Client: How does a small helical binder grip a surface where charged side chains, which favor water, lie among greasy ones? The target is a bacterial NifU C-terminal domain-containing protein.

Target sequence: MADIPFSNEELKEAVAGVLDEVRPMLQMDGGDVTLIDVRKPVVFVQLQGGCVGCASAGATLKYGIEKALKEKIHPELVVMNVPHGYEDKLDELVKYSF

Starting binder: HLRLSPETRREIEAVIEWARMILRKARAYLRGESEGAVSPKLARFLLRIARRQLRKIFARARREQQ

A model of the two together, with the target as the first chain:
């Protein structure tokens, strides 16, 4: 089993670096991403802009972000989109999304 | 000499292996590969995180031997 050798705080810094690198491509498509929190192995983001208004485009962006994180940081990382207003309810999102 | 528990040794080895992965991906970038490649700027950033983690691990191990 692959261990992630970093605290959630350190991993959040690494994730933020990758998100900054991919953000220009998201913005070209009218979208954006906000990093909410990391609770390994889950990376909580909010997708913004044009990608929010189309379910298939949103899924494509989520998958692309997840692929980048797995490839650049750690293969166990997974991405979860946080609906607006749920920023303080991340445990509920994980519980209901499994 | 600093004596390291098996758990601490595994922790250090995991960070080192992670850093080796980042370097391999930086080399892929230099070869012109795009899939999974890590730019030099991102690699430097990620390696700084690994260095900081190693410093924390060794500092903790040193305290545990007092």
């Amino acid at each position: 089993m692959a261990d992630i050798p970093f605290s959630n705080e350190e991993l959040k810094e690494a994730v933020a670096g990758v998100l900054d690198e991919v953000r220009p491509m998201l913005q070209m498509d009218g979208g954006d991403v906000t990093l909410i929190d990391v609770r390994k192995p889950v990376v909580f983001v909010q997708l913004q802009g044009g990608c929010v208004g189309c379910a298939s485009a949103g899924a494509t962006l989520k998958y692309g972000i997840e692929k980048a994180l797995k490839e650049k940081i750690h293969p166990e990382l997974v991405v979860m989109n946080v609906p607006h207003g749920y920023e303080d309810k991340l445990d509920e999102l994980v519980k209901y999304s499994f | 000499h600093l004596r390291l528990s098996p758990e601490t040794r595994r922790e250090i080895e995991a960070v080192i292996e992670w850093a080796r992965m980042i370097l391999r991906k930086a080399r892929a970038y230099l070869r012109g590969e795009s899939e999974g490649a890590v730019s030099p700027k991102l690699a430097r950033f990620l390696l700084r995180i690994a260095r900081r983690q190693l410093r924390k691990i060794f500092a903790r191990a040193r305290r545990e031997q007092q």

Consultant: It has to cover nonpolar patches without stranding charges. All the structures and outcomes here are predicted, and none is measured.

Client: What about Trp18 to Val, in the binder's first helix?

Consultant: The starting binder has no reliable placement, so Trp18 has no known partners. The change is predicted to be harmful. The variant also fails to settle, leaving no contacts to explain why.

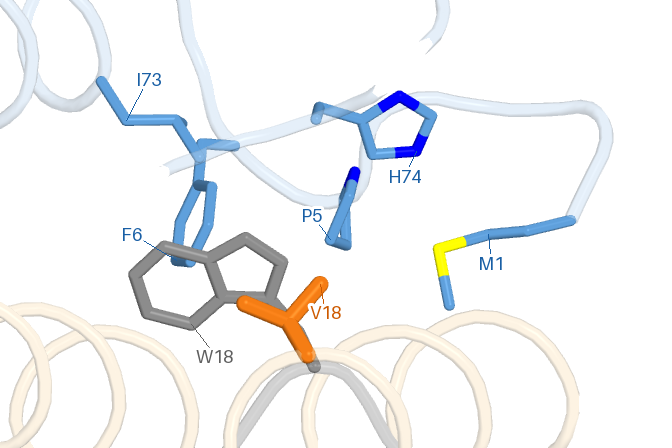
Trp18 to Val near target Pro5, Phe6 and Ile73, with the old side chain gray, the new orange and target residues blue. Here and below, any dashes link polar atoms that lie close in one sampled model; the text goes by what most predictions agree on, which may be fewer bonds.

Client: And Leu46 to Phe with Gln53 to Arg, in the second helix?

Consultant: Neither old residue has defined contacts. Predicted affinity is higher, making this the current lead. Phe46 rests on target Ala14 and Ile73. Arg53 lies against target Phe6 and Glu10, forms a salt bridge with that glutamate and hydrogen-bonds to Pro5's backbone. Either change could be anchoring the binder.

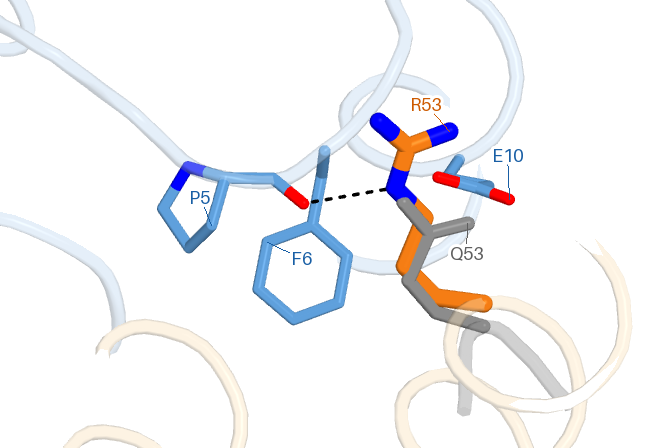
Gln53 to Arg, with target Pro5, Phe6 and Glu10.

Client: Lys25 to Arg with Phe46 to Met?

Consultant: Lys25, in the first helix, hydrogen-bonds to target Glu71's backbone, while Phe46 covers Ala14 and Ile73. The pair is computed to be unfavorable. Arg25 keeps the bond and leans on Glu71, but Met46 loses Ala14. Thinner nonpolar coverage may be responsible, though neither change is isolated.

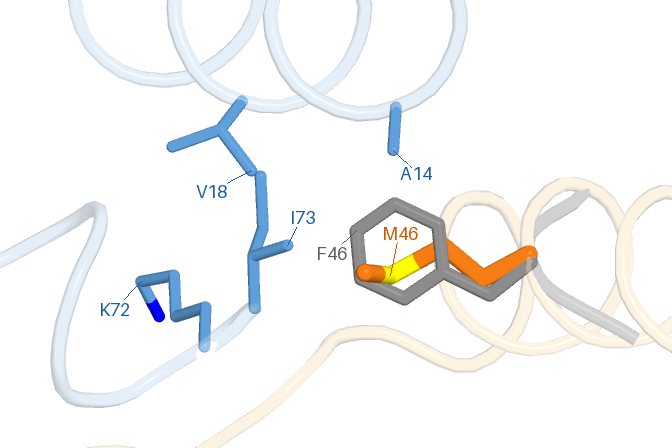
Phe46 to Met, with target Ala14, Val18 and Ile73.

Client: Phe46 to Tyr with Arg52 to Asn?

Consultant: Phe46 occupies that nonpolar patch, and nearby Arg52 forms a salt bridge with target Glu13. This is a large predicted loss, with no dependable docking. Burying a hydroxyl, removing the charge pair, or both could explain it.

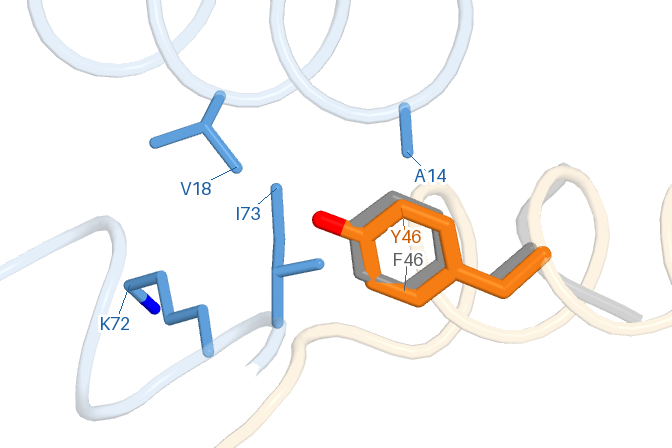
Phe46 to Tyr, with target Ala14, Val18 and Ile73.

Client: Val38 to Ala, in the binder's loop?

Consultant: Val38 nestles against target Lys72. Shortening it is predicted to be very damaging, and the binder loses its placement. Its branched side chain probably supports this lead's loop against the lysine.

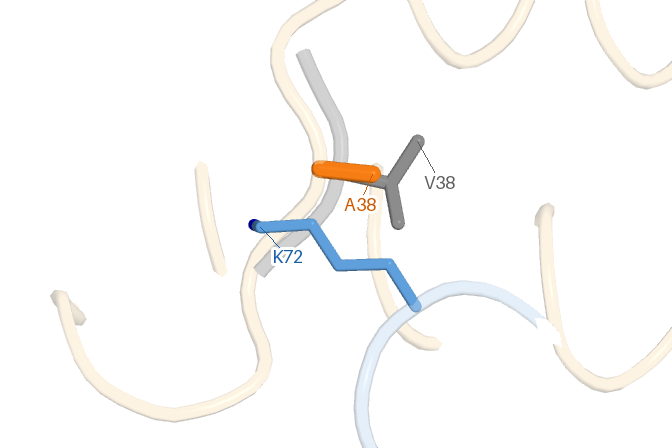
Val38 to Ala, with target Lys72.

Client: The binder's Glu13 to Arg, with Leu30 to Arg?

Consultant: Both sit in the first helix without a lasting hold on the target. Together they are predicted to be helpful, and become the current lead. Neither arginine finds a steady partner, so contacts don't explain it. Added positive charge may suit this acidic target.

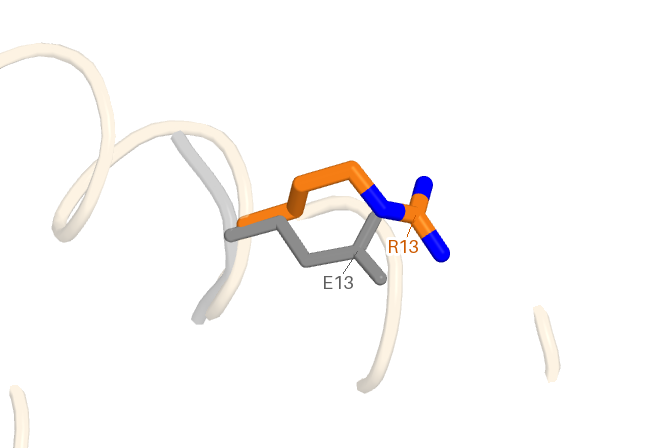
Binder Glu13 to Arg, with no target residue near enough to draw.

Client: Val15 to Ala with Ile49 to Val?

Consultant: Val15, on the first helix, touches target Pro5 and Phe6. Ile49, on the second, spans Phe6, Glu10, Glu13 and Ala14. Predicted affinity is much lower, and no clear binding arrangement remains. Trimming both plausibly leaves gaps around Phe6.

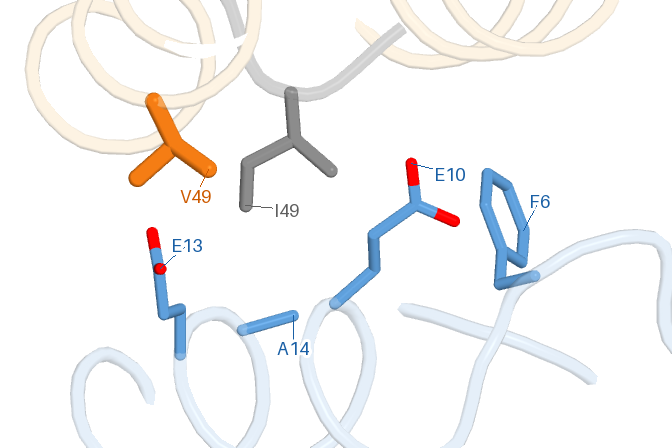
Ile49 to Val, with target Phe6, Glu10, Glu13 and Ala14.

Client: Phe46 to Tyr, this time with Arg52 to Tyr?

Consultant: Phe46 still meets target Ala14 and Ile73, and Arg52 pairs with Glu13. The design is computed to be strongly unfavorable, without a trustworthy placement. Again a hydroxyl arrives as a charge leaves, so their effects can't be separated.

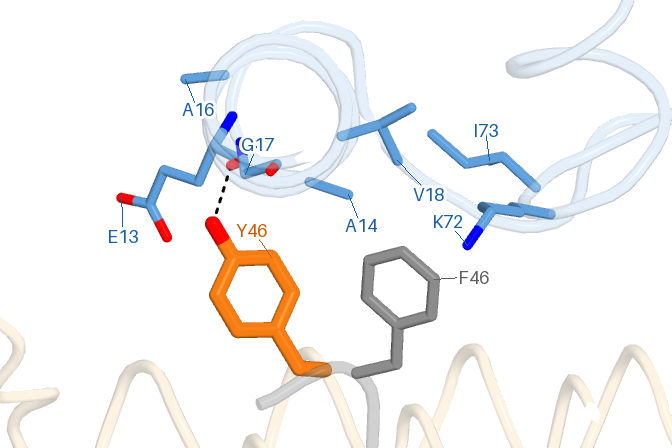
Phe46 to Tyr, with target Glu13, Ala14, Val18 and Ile73.

Client: Ala50 to Met, in the second helix?

Consultant: Ala50 only grazes target Phe6. A large predicted loss follows, and the docking becomes uncertain. Methionine may be an awkward fit in so close a space.

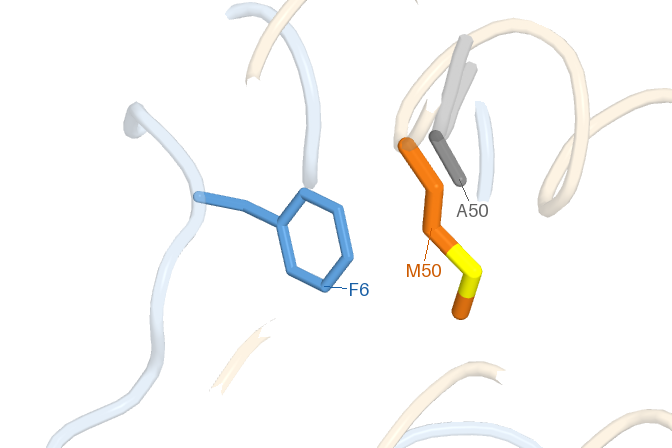
Ala50 to Met, with target Phe6.

Client: Ala37 to Phe, in the loop?

Consultant: Ala37 makes a backbone hydrogen bond to target Lys72. The change is predicted to be advantageous and joins the current lead. Phe37 keeps that bond and lies on Glu71. Binder Leu42 now reaches Lys72 as Val38 lets go, Phe46 gains target Val18, and binder Glu35 no longer sits near the like-charged Glu71. The benefit probably reflects this wider reseating.

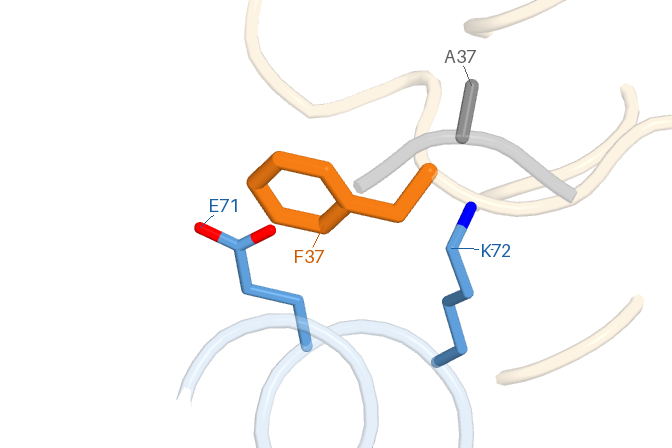
Ala37 to Phe, with target Glu71 and Lys72.

Client: Ala50 to Met with Lys56 to Thr?

Consultant: Ala50 now sits against target Phe6, and Lys56, farther along the helix, forms a salt bridge with Glu10. The pair is predicted to be very harmful. Met50 still touches Phe6, but Thr56 has no steady partner and binder Val15 loses Pro5. Crowding and the missing bridge may both contribute.

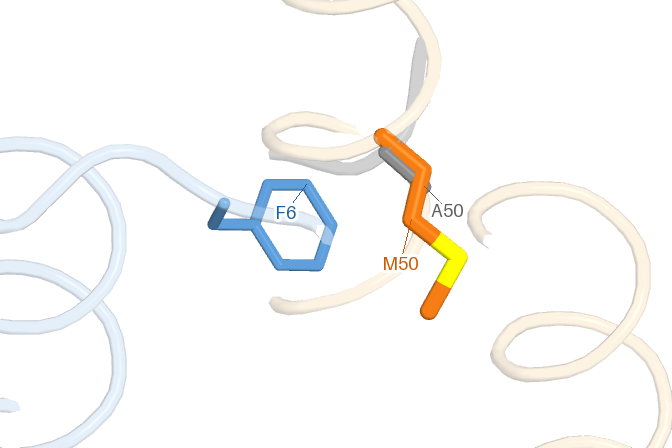
Ala50 to Met, with target Phe6.

Client: Phe37 back to Ala, with Phe45 to Leu?

Consultant: Phe37 covers target Glu71 and bonds to Lys72. Phe45, in the second helix, lies over Glu13 and Gly17. The pair is predicted to be tolerated, and the lead stays. Ala37 keeps the backbone bond, while Leu45 merely brushes its partners. Binder Leu42, Phe46 and Ala50 lose Lys72, Val18 and Phe6 respectively. New loop contacts may compensate: Gly36 bonds to target Glu71, and Glu35 pairs with target Lys67, despite nearing Glu71 again.

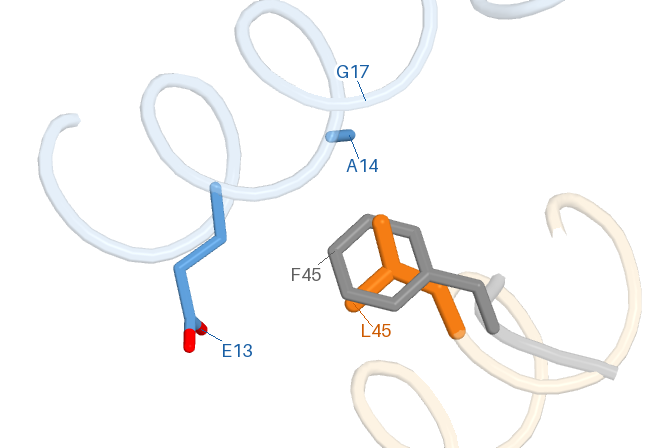
Phe45 to Leu, with target Glu13, Ala14 and Gly17.

Client: Arg3 to Tyr with Phe45 to Leu?

Consultant: Arg3, near the binder's beginning, has no regular partner, while Phe45 covers target Glu13 and Gly17. Predicted affinity is about the same, so neither is kept. Tyr3 stays unengaged and Leu45 retains Glu13. Binder Leu42 shifts from Lys72 to Val18 and Glu21, Val38 regains Lys72, Phe37 leaves Glu71 and Phe46 leaves Val18. These exchanges seem to balance.

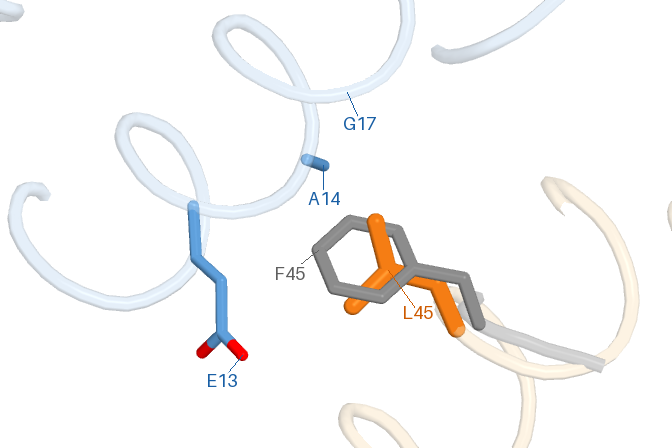
Phe45 to Leu, with target Glu13, Ala14 and Gly17.

Client: Leu23 to Arg, in the first helix?

Consultant: Leu23 makes no consistent target contact. The change is predicted to be harmless but brings no gain, and the lead stands. Arg23 finds no partner either, though Val38 returns to target Lys72. Extra positive charge apparently doesn't help everywhere.

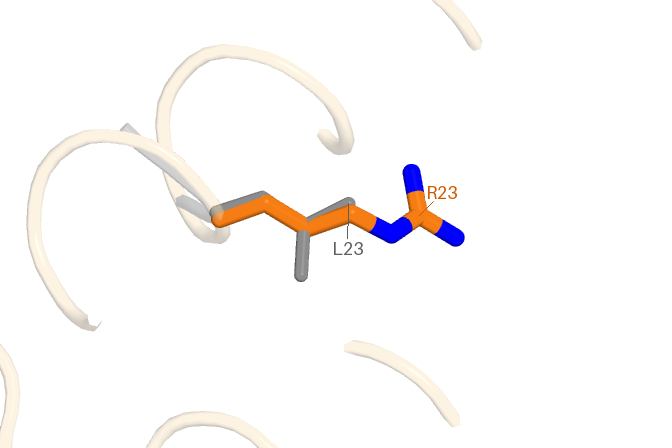
Leu23 to Arg, with no target residue near enough to draw.

Client: Ala50 to Asn with Arg53 to Pro?

Consultant: Both touch target Phe6, and Arg53 also holds Glu10 and Pro5's backbone. Predicted affinity is far lower, with no settled complex. Proline cannot make arginine's bonds and may kink the helix, while asparagine puts a polar group beside an aromatic ring.

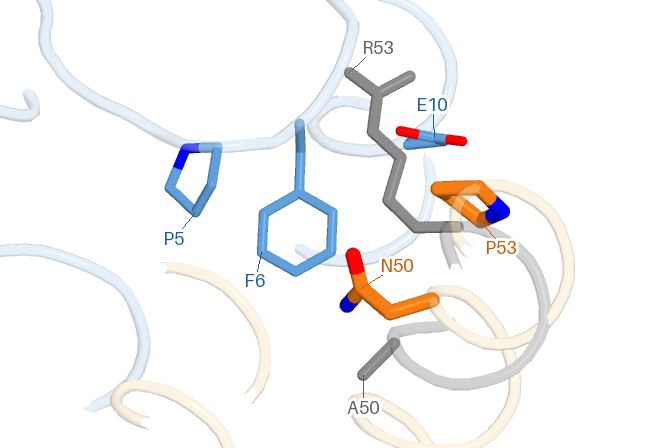
Arg53 to Pro and Ala50 to Asn, overlaid on the lead's pose, with target Pro5, Phe6 and Glu10.

Client: Trp18 to Val with Arg52 to Asn?

Consultant: Trp18 now rests on target Phe6 and hydrogen-bonds to Ile73's backbone, while Arg52 pairs with Glu13. This is computed to be highly unfavorable, and the binder has no convincing position. Valine lacks tryptophan's breadth and ring donor, and asparagine lacks the charge, so both probably cost something.

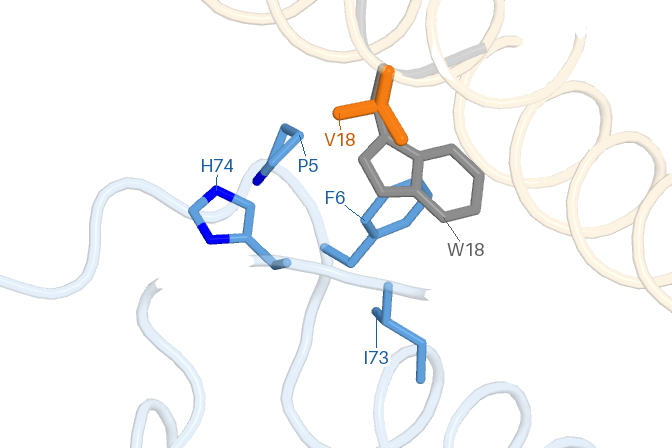
Trp18 to Val, overlaid on the lead's pose, with target Pro5, Phe6, Ile73 and His74.

Client: Which design is best overall?

Consultant: The one carrying Glu13 to Arg, Leu30 to Arg, Ala37 to Phe, Leu46 to Phe and Gln53 to Arg. It is predicted to bind far better than the start, with a confidently modelled interface.

Final binder: HLRLSPETRREIRAVIEWARMILRKARAYRRGESEGFVSPKLARFFLRIARRRLRKIFARARREQQ

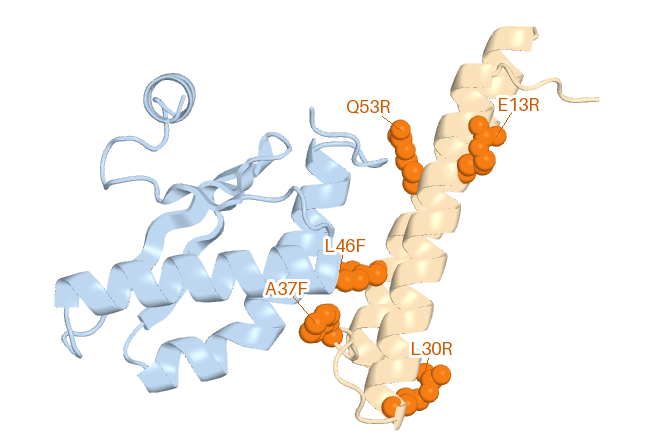
The whole final complex, target pale blue and binder pale orange, with side chains that differ from the start as orange spheres.

Client: So what does this target want?

Consultant: The predictions favor a nonpolar center edged with positive charge. Binder Ala14, Val15, Trp18, Ile49 and a small Ala50 enclose the target's Pro5 and Phe6 region, while Phe46 covers target Ala14, Val18 and Ile73. Binder Arg52 pairs with target Glu13, and Arg53 and Lys56 with Glu10. Trp18, Lys25 and Arg53 also donate hydrogen bonds to the target's backbone.

Around the binder's loop, Phe37 and Leu42 meet target Glu71 and Lys72, and Ser39 bonds to Glu21. This region looks more adaptable, and position 45 accepts leucine in the combinations tried.

The predictions argue against shrinking binder Trp18 or Val38, or enlarging Ala50. On the weaker evidence of paired changes, they also discourage trimming Val15 and Ile49, replacing Phe46 with methionine or tyrosine, putting proline in the second helix, and removing the positive charges that face the target's glutamates.